# Side-chain swaps in an antibody Fv designed against a stress-response A/B barrel protein

The target was a stress-response A/B barrel domain-containing protein from Nautiliaceae. The site was a largely helical surface, where glutamates lay among aliphatic side chains, together with adjoining strands and loops.

Target sequence: MIKHVVIFKTQKNAPLNEFKKRIEDLKIYIKEIKSIEVGIDIRFDKNPSDFCVITKVENIKDLEIYATHPKHLEVIEFIKPYIKERCVVDYEK

Starting Fv: VH: EVQLLESGGGLVQPGGSLRLSCAASGFDKFLPLMSWVRQAPGKGLEWVSAISIRTGSTYYADSVKGRFTISRDNSKNTLYLQMNSLRAEDTAVYYCAKGASYLKYWGQGTLVTVSS VL: QSALTQPASVSGSPGQSITISCTGTSSDVDEYNYVSWYQQHPGKAPKLMIYFDSKRPSGVSNRFSGSKSGNTASLTISGLQAEDEADYYCSSYLVYEFRFVFGGGTKLTVL

In silico complex, binder last:
């Protein structure tokens, strides 16, 4: 199992709840997603990021299918105008 | 803005080897693939190979599988294509491209001629 | 061999509209295998004109539009101009095979 964790900083007008819905709905279209979760920051830290995406897939091949899947790329096009920073870690569990 | 510049093309005999380079400058964190696309003289575009920027996974067209190797030097932001066992039908302009399910940035190409 | 079928050539007069078709099998062009279109002038690199079937990159004229119905994608160029004379290629990305397929190309002549 691989966990794909992405942390985003966004512009202030970013529709984070719409991002959460569209990103989590990817599980409907992409069978390789074992789980997907969007967390929206609850504002406890001094310099927080705005939201994260945690995606679980079986292996590297499935991570690549997810990364290049047209439904995922459509969601990326929707969020991309709002994104200022993106950090990623992938790890085995 | 991403800029791509290919080099390493030239004349080589059948059975020979050649290594192409593609120097990338600029940044687009949302484009996960770099590709080689070739075009034989007077012919159309043919996808050759791709590498995932994040995973390092490599992919090849059937026509080059086992003979060509795509790789990337992350420290130099440079894409390579090692071409072995070259054939006359490998004669083409080789383009470096960067994208996703579409190829957004293209270099100007480097010519490879395979001839006796 | 091209996996996608395009007409070899099309022609039009300045100011007219033309459409270039791109047809694949259901495994090459479907709901999830989005089509992109590339313009190539002689001696130049290809340029992305349309992606995700119908989206234009910034800097591409709104005279260029794309659509897809069933297994056929279409590129439409309205208000045809002399500089539109070029070769046009469609392409699809096959996500489960991690590869691109191209059409054979269409030469557009502006008369």
């Amino acid at each position: 199992m691989i966990k794909h964790v992405v942390i985003f900083k966004t512009q202030k007008n970013a529709p984070l709840n719409e991002f959460k819905k569209r990103i989590e709905d990817l599980k409907i279209y992409i069978k390789e997603i074992k789980s997907i979760e969007v967390g929206i920051d609850i504002r406890f830290d001094k310099n927080p990021s705005d939201f994260c995406v945690i995606t679980k897939v079986e292996n590297i091949k499935d991570l690549e299918i997810y990364a290049t899947h047209p439904k995922h790329l459509e969601v990326i096009e929707f969020i991309k105008p709002y994104i200022k920073e993106r950090c990623v870690v992938d790890y085995e569990k | 803005e991403v800029q791509l510049l290919e080099s390493g093309g030239g004349l080589v005999q059948p059975g020979g080897s050649l290594r192409l380079s593609c120097a990338a400058s600029g940044f687009d964190k949302f484009l996960p693939l770099m590709s080689w696309v070739r075009q034989a003289p007077g012919k159309g575009l043919e996808w050759v190979s791709a590498i995932s920027i994040r995973t390092g996974s490599t992919y090849y067209a059937d026509s080059v599988k086992g003979r060509f190797t795509i790789s990337r030097d992350n420290s130099k932001n440079t894409l390579y294509l090692q071409m072995n066992s070259l054939r006359a039908e490998d004669t083409a302009v080789y383009y470096c491209a960067k994208g996703a399910s579409y190829l957004k940035y293209w270099g100007q190409g480097t010519l490879v001629t395979v001839s006796s | 061999q091209s996996a996608l079928t395009q007409p070899a050539s099309v022609s039009g007069s300045p100011g007219q509209s033309i459409t270039i078709s791109c047809t694949g099998t259901s495994s090459d062009v479907d709901e999830y295998n989005y089509v992109s279109w590339y313009q190539q002038h002689p001696g130049k690199a290809p340029k992305l004109m349309i992606y995700f079937d119908s989206k234009r990159p910034s800097g591409v004229s709104n005279r260029f539009s794309g659509s897809k119905s069933g297994n056929t994608a279409s590129l439409t160029i309205s208000g045809l101009q002399a500089e539109d004379e070029a070769d046009y290629y469609c392409s699809s990305y096959l996500v489960y095979e991690f590869r691109f397929v191209f059409g054979g190309g269409t030469k557009l002549t502006v008369l």

Numbering is sequential along each chain, and antibody residues are labelled VH or VL. All structures and binding effects described here, however reasonable they seem, were computed and not measured.

## Round 1: VH Tyr54, VL Trp52 and Lys93

Predicted affinity fell with tyrosine in place of VH Arg54, tryptophan in place of VL Phe52 and lysine in place of VL Tyr93. The original residues had respectively formed a salt bridge with target Asp90, rested against Leu73, Glu74 and Glu77, and hydrogen-bonded to Thr68. The variant could not be placed reliably, leaving the cause unresolved.

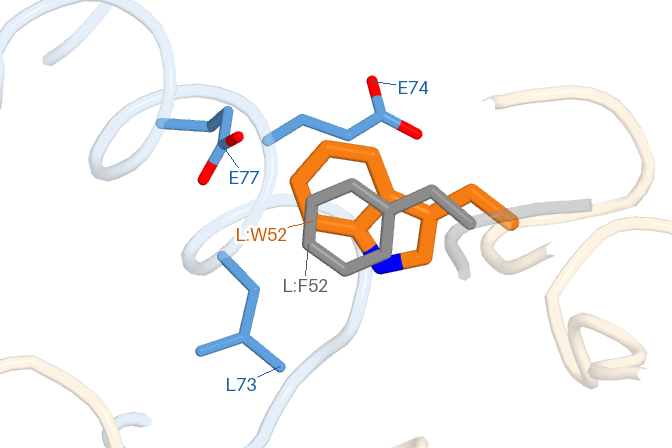
Tryptophan (new side chain, orange) in place of VL Phe52 (old, gray), beside target Leu73, Glu74 and Glu77 (blue). Dashes in these pictures mark polar contacts in a single prediction; the text goes by what most predictions agree on, which may be fewer bonds.

## Round 2: VH Leu30, His100 and Thr101, VL Asp93

Leucine, histidine and threonine in place of VH Phe30, Ala100 and Ser101, with aspartate in place of VL Tyr93, scored far below the parent sequence. VH Phe30 had spanned target Ile76, Lys80, Ile83 and Arg86, while VH Ala100 met Leu73. No dependable pose emerged, but reduced packing, crowding or an added acid near the target's glutamates could each have contributed.

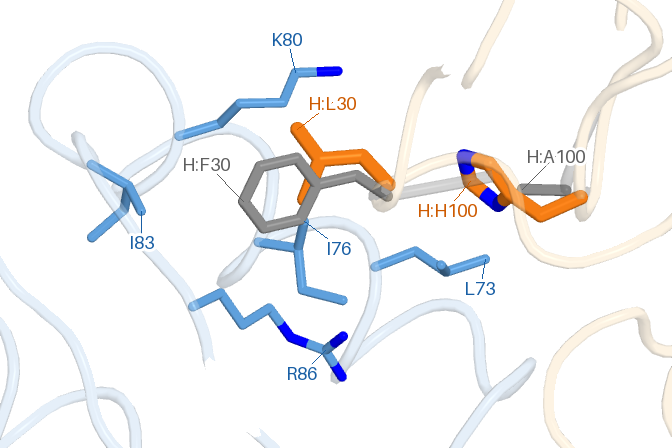
Leucine and histidine in place of VH Phe30 and Ala100, overlaid on the parent's pose with target Leu73, Ile76, Lys80, Ile83 and Arg86.

## Round 3: VL Asp31 and Thr98

The calculation disfavored aspartate in place of VL Glu31 with threonine in place of VL Phe98. VL position 31 made no lasting contact in either form. The phenylalanine had covered target Lys61, Glu64 and Ile65, whereas threonine only grazed Glu64, and VL Tyr96 lost its hydrogen bond to target Glu32. Threonine was probably too small for this stretch of helix.

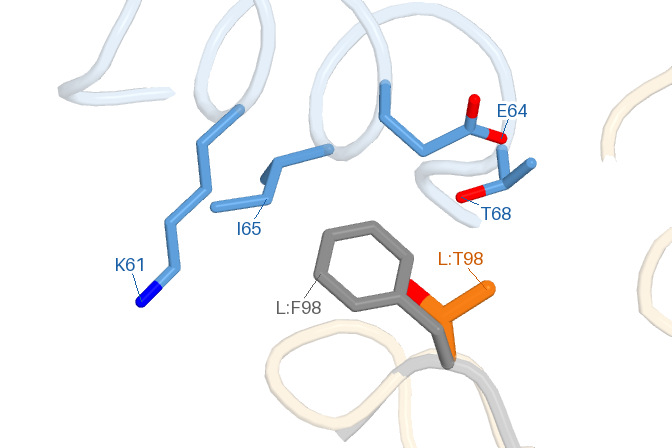
Threonine in place of VL Phe98, with target Lys61, Glu64, Ile65 and Thr68.

## Round 4: VH Arg52, VL Asn32 and Phe93

With arginine in place of VH Ser52, and asparagine and phenylalanine in place of VL Tyr32 and Tyr93, predicted affinity decreased sharply. The serine had hydrogen-bonded to target Glu64, and the tyrosines had met His69 and Thr68. Arginine complements glutamate in charge but may not have fitted a serine's space, although the pose was too uncertain to tell.

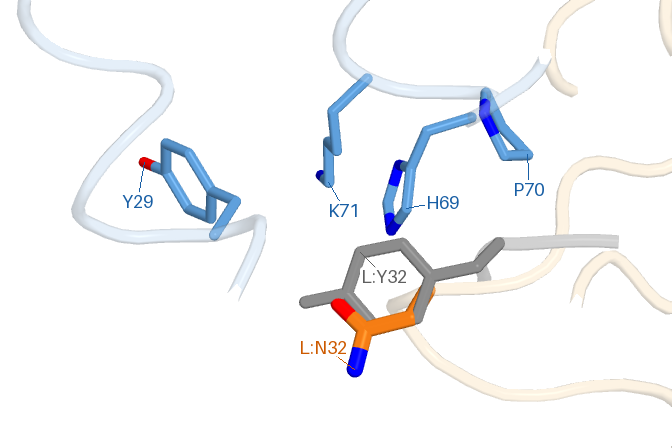
Asparagine in place of VL Tyr32, with target Tyr29, His69, Pro70 and Lys71.

## Round 5: VH Glu54, Gln100 and Met102, VL Arg34

Glutamate, glutamine and methionine in place of VH Arg54, Ala100 and Tyr102, plus arginine in place of VL Tyr34, were expected to hurt binding. VH Glu54 paired with target Arg86, VL Arg34 paired with Glu74, and VH Gln100 still met Leu73. The new salt bridges apparently did not offset the losses, which included the bridge to target Asp90, a hydrogen bond to Glu77 and some packing against Ile65, Thr68 and His69.

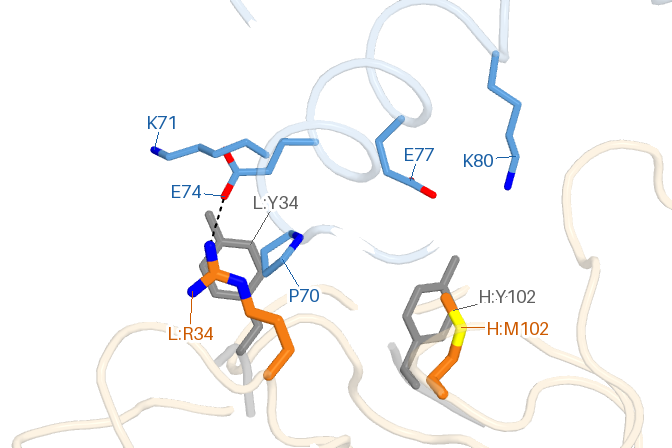
Arginine in place of VL Tyr34 and methionine in place of VH Tyr102, with target Pro70, Lys71, Glu74, Glu77 and Lys80.

## Round 6: VH Ile31

With isoleucine in place of VH Leu31, predicted affinity rose, and the variant became the parent sequence. Neither isomer engaged the target steadily, though VH Ala100 shifted from target Leu73 to Thr68. Beta-branching may have adjusted the first VH loop, but the contacts did not explain the gain.

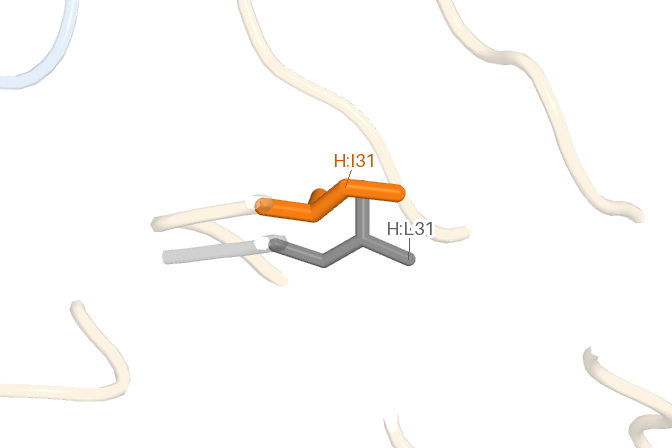
Isoleucine in place of VH Leu31, with no target residue near enough to draw.

## Round 7: VH Phe29, Thr54 and Gln102

Phenylalanine, threonine and glutamine in place of VH Lys29, Arg54 and Tyr102 scored above the parent sequence and were carried forward. Where lysine had only brushed target Arg86, phenylalanine lay along Ile83, Lys84, Glu85 and Arg86. VH position 54 exchanged its salt bridge for packing against target Leu63 and Ala67, and VH Thr55 reached Ile60 and Leu63.

VH Gln102 gave up the hydrogen bond to target Glu77, and bonds from VL Tyr34 to target Lys71 and VL Tyr93 to target Thr68 also disappeared. Broader nonpolar contact plausibly outweighed these losses, though no single swap could be credited.

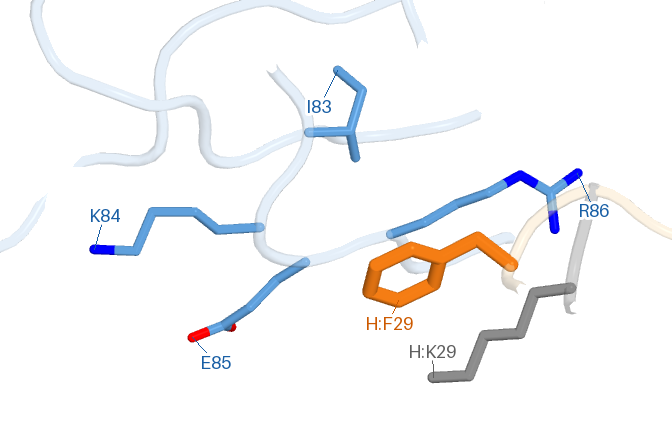
Phenylalanine in place of VH Lys29, with target Ile83, Lys84, Glu85 and Arg86.

## Round 8: VH Lys29 and Phe59, VL Leu93

Lysine and phenylalanine in place of VH Phe29 and Tyr59, with leucine in place of VL Tyr93, were strongly disfavored by the calculation. Lysine retained only target Ile83, VH Phe59 scarcely reached Glu64, and VL Leu93 scarcely reached Thr68. Packing thus thinned in several places, a likely source of the penalty.

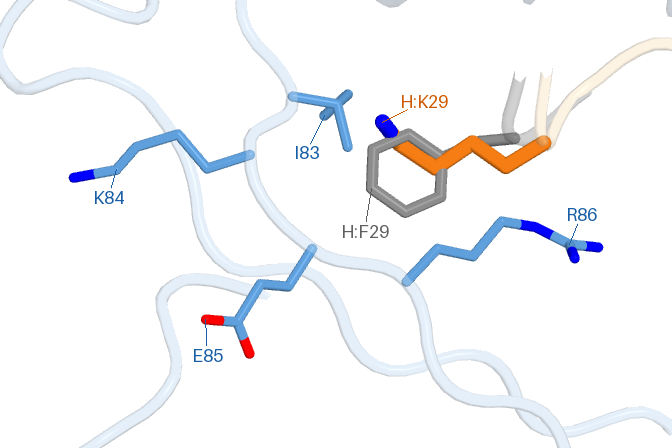
Lysine in place of VH Phe29, with target Ile83, Lys84, Glu85 and Arg86.

## Round 9: VH Tyr29 and Pro100, VL Phe96 and Tyr98

Tyrosine and proline in place of VH Phe29 and Ala100, with phenylalanine and tyrosine in place of VL Tyr96 and Phe98, scored far below the parent sequence. No trustworthy pose resulted. VL Phe96 lacked the hydroxyl presumably used to bond target Glu32, and proline may have distorted the loop facing Leu73.

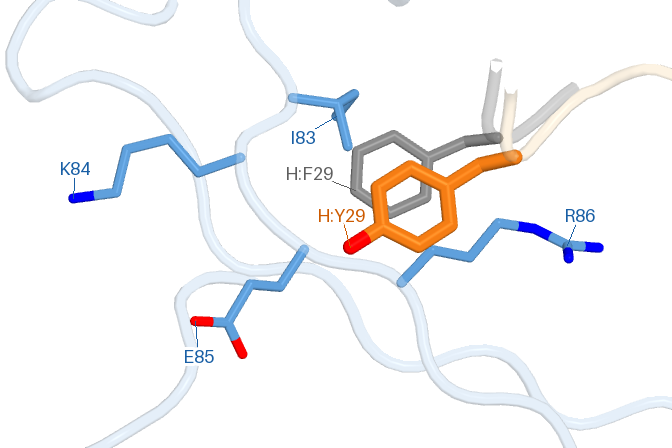
Tyrosine in place of VH Phe29, with target Ile83, Lys84, Glu85 and Arg86.

## Round 10: VH Gly53, Trp54 and Arg56, VL Leu95

Glycine, tryptophan and arginine in place of VH Ile53, Thr54 and Gly56, plus leucine in place of VL Val95, left predicted affinity about level and were not kept. Tryptophan added target His4, Tyr66 and His72 to threonine's contacts, while VH positions 53 and 56 stayed unengaged. Leucine traded target Pro70 for His69, and VL packing against Lys71 and Glu32 was lost, so gains and losses may have cancelled.

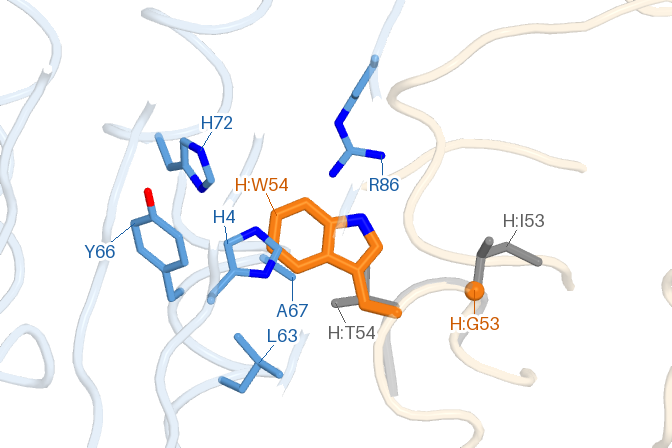
Tryptophan and glycine in place of VH Thr54 and Ile53, with target His4, Leu63, Tyr66, Ala67, His72 and Arg86.

## Round 11: VH Thr53 and Arg56

Threonine in place of VH Ile53 and arginine in place of VH Gly56 were together expected to help, and both entered the parent sequence. Neither position contacted the target consistently, before or after. Long-range attraction between arginine and the acidic helix was conceivable, but the contacts offered no explanation.

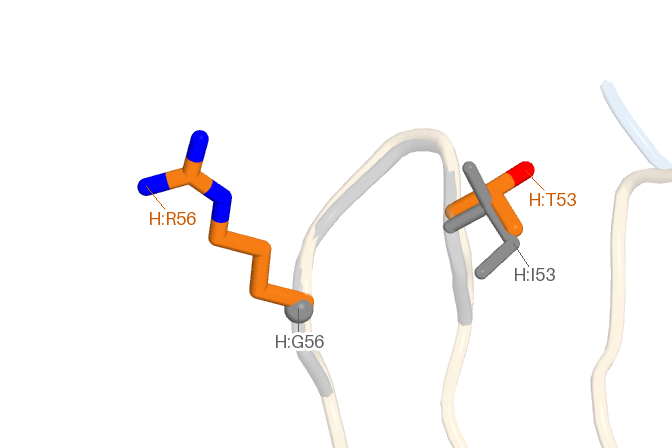
Threonine and arginine in place of VH Ile53 and Gly56, with no target residue near enough to draw.

## Round 12: VH Lys29, Glu33 and Lys52, VL Leu96

With lysines in place of VH Phe29 and Ser52, glutamate in place of VH Leu33 and leucine in place of VL Tyr96, predicted affinity fell steeply. The VH swaps put charges where neutral residues had met target Ile83 through Arg86, Glu64 and Thr68, and leucine could not hydrogen-bond to Glu32. Without a credible pose, these possible costs could not be separated.

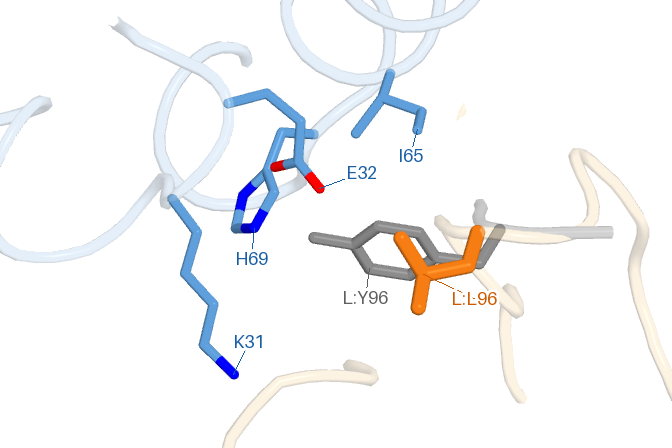
Leucine in place of VL Tyr96, with target Lys31, Glu32, Ile65 and His69.

## Round 13: VH Phe59

Phenylalanine in place of VH Tyr59 scored about the same as the parent sequence, which was retained. The ring stayed against target Glu64 without its hydrogen bond. The hydroxyl therefore seemed dispensable, and this swap alone was unlikely to explain round 8.

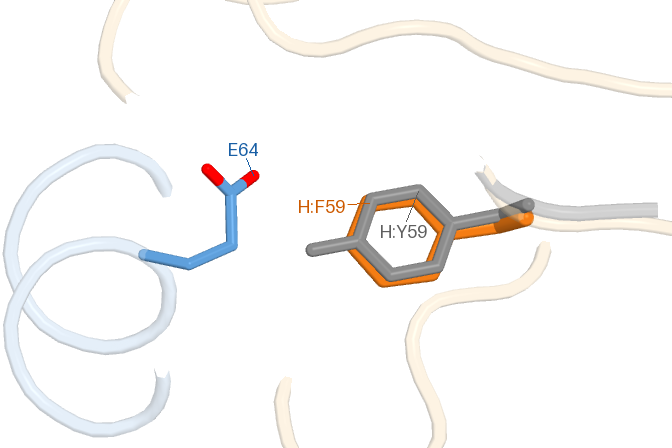
Phenylalanine in place of VH Tyr59, with target Glu64.

## Round 14: VL Phe93

Phenylalanine in place of VL Tyr93 decreased predicted affinity. Both rings lay against target Thr68, so the contacts did not show why. The hydroxyl had bonded to Thr68 in the starting model and may have kept some polar role, consistent with the lower standing of every variant lacking it.

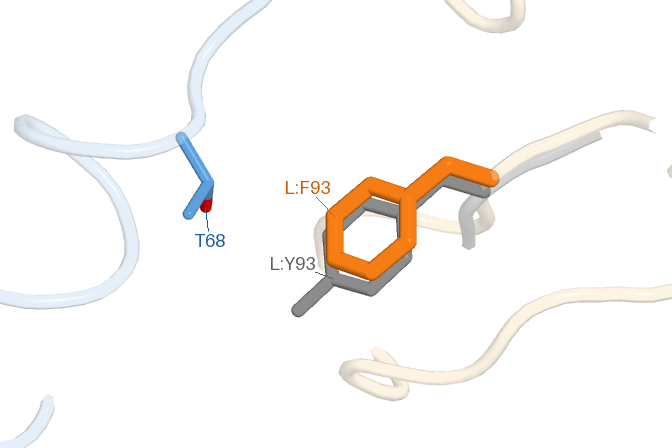
Phenylalanine in place of VL Tyr93, with target Thr68.

## Round 15: VH Tyr57, VL Asp32, Leu96 and Gln98

Tyrosine in place of VH Ser57, with aspartate, leucine and glutamine in place of VL Tyr32, Tyr96 and Phe98, was expected to hurt considerably. The smaller VL residues relinquished target Lys31, Glu32, Lys61, His69 and Lys71, and VH Phe29 and Thr54 also lost packing. Gains at target Ile60 (from VH Tyr57), Glu77 and Thr68 apparently could not compensate for the missing rings.

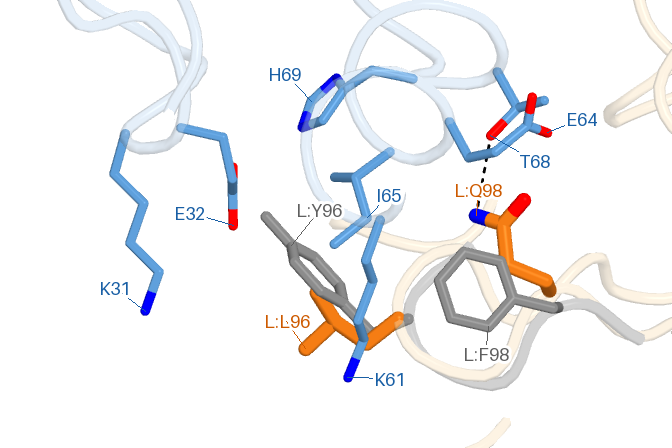
Leucine and glutamine in place of VL Tyr96 and Phe98, with target Lys31, Glu32, Lys61, Glu64, Ile65, Thr68 and His69.

## Round 16: VL Ala57

Alanine in place of VL Pro57 left predicted affinity essentially unchanged and was not adopted. Neither residue made a persistent target contact, which fitted the neutral result.

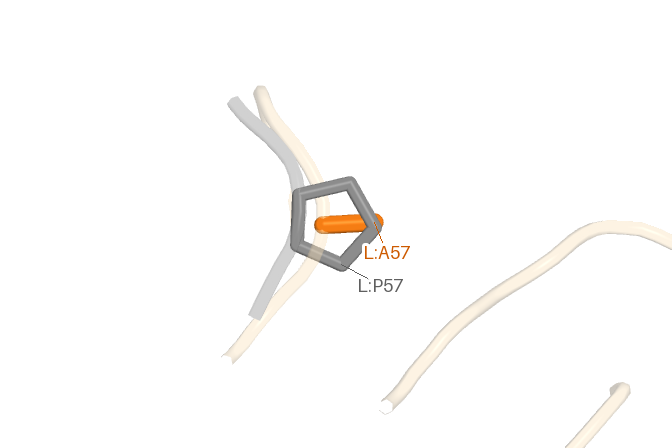
Alanine in place of VL Pro57, with no target residue near enough to draw.

## Round 17: VH Phe59, VL Gly30, Leu32 and His34

Phenylalanine in place of VH Tyr59, with glycine, leucine and histidine in place of VL Asp30, Tyr32 and Tyr34, was favored by the calculation, and all were kept. VL position 32 moved from target His69 and Lys71 onto Pro70, a natural nonpolar partner for leucine. Histidine preserved the packing against target Pro70 and Glu74 and the hydrogen bond to Glu74, while VL position 30 remained unengaged. Because VH Phe59 alone had been neutral, the gain probably involved the VL swaps.

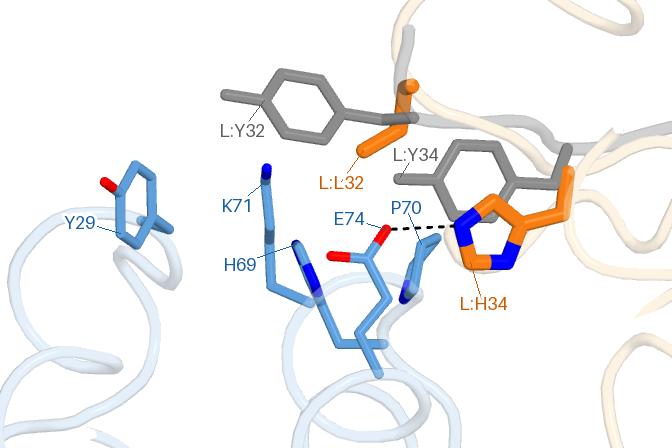
Histidine and leucine in place of VL Tyr34 and Tyr32, with target Tyr29, His69, Pro70, Lys71 and Glu74.

## The resulting design and the target's preferences

The best design combined the swaps of rounds 6, 7, 11 and 17. It scored far above the starting Fv, and its interface was predicted with confidence.

Final Fv: VH: EVQLLESGGGLVQPGGSLRLSCAASGFDFFIPLMSWVRQAPGKGLEWVSAISTTTRSTFYADSVKGRFTISRDNSKNTLYLQMNSLRAEDTAVYYCAKGASQLKYWGQGTLVTVSS VL: QSALTQPASVSGSPGQSITISCTGTSSDVGELNHVSWYQQHPGKAPKLMIYFDSKRPSGVSNRFSGSKSGNTASLTISGLQAEDEADYYCSSYLVYEFRFVFGGGTKLTVL

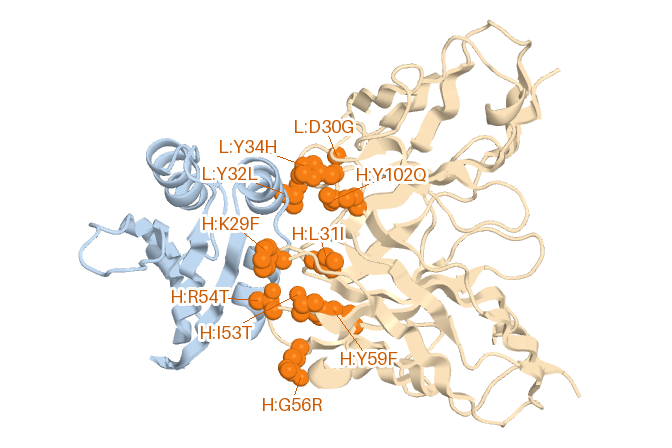
The final complex, with the target pale blue, the Fv pale orange and side chains differing from the start as orange spheres.

The predictions favored broad aromatic coverage: VH Phe29 along target Ile83 through Arg86, VH Phe30 against Phe8, Ile76 and Ile83, and VL Tyr96 and Phe98 around Ile65. At target Thr68 they specifically preferred tyrosine in VL position 93. The favored combinations also placed an uncharged VH residue 54 against target Leu63 and Ala67, and VL Leu32 against Pro70.

The target's glutamates were met by hydrogen-bond donors: VH Ser52 and Thr55 for Glu64, VL His34 for Glu74, VL Tyr51 for Glu77 and VL Tyr96 for Glu32. The calculation disfavored variants that removed the rings at VH 29 or 30 or VL 93, 96 or 98, or that put charges at VH 33, VH 52 or VL 93, although most of this evidence came from combined swaps. Overall, it favored preserving packing and these hydrogen bonds over trading them for salt bridges.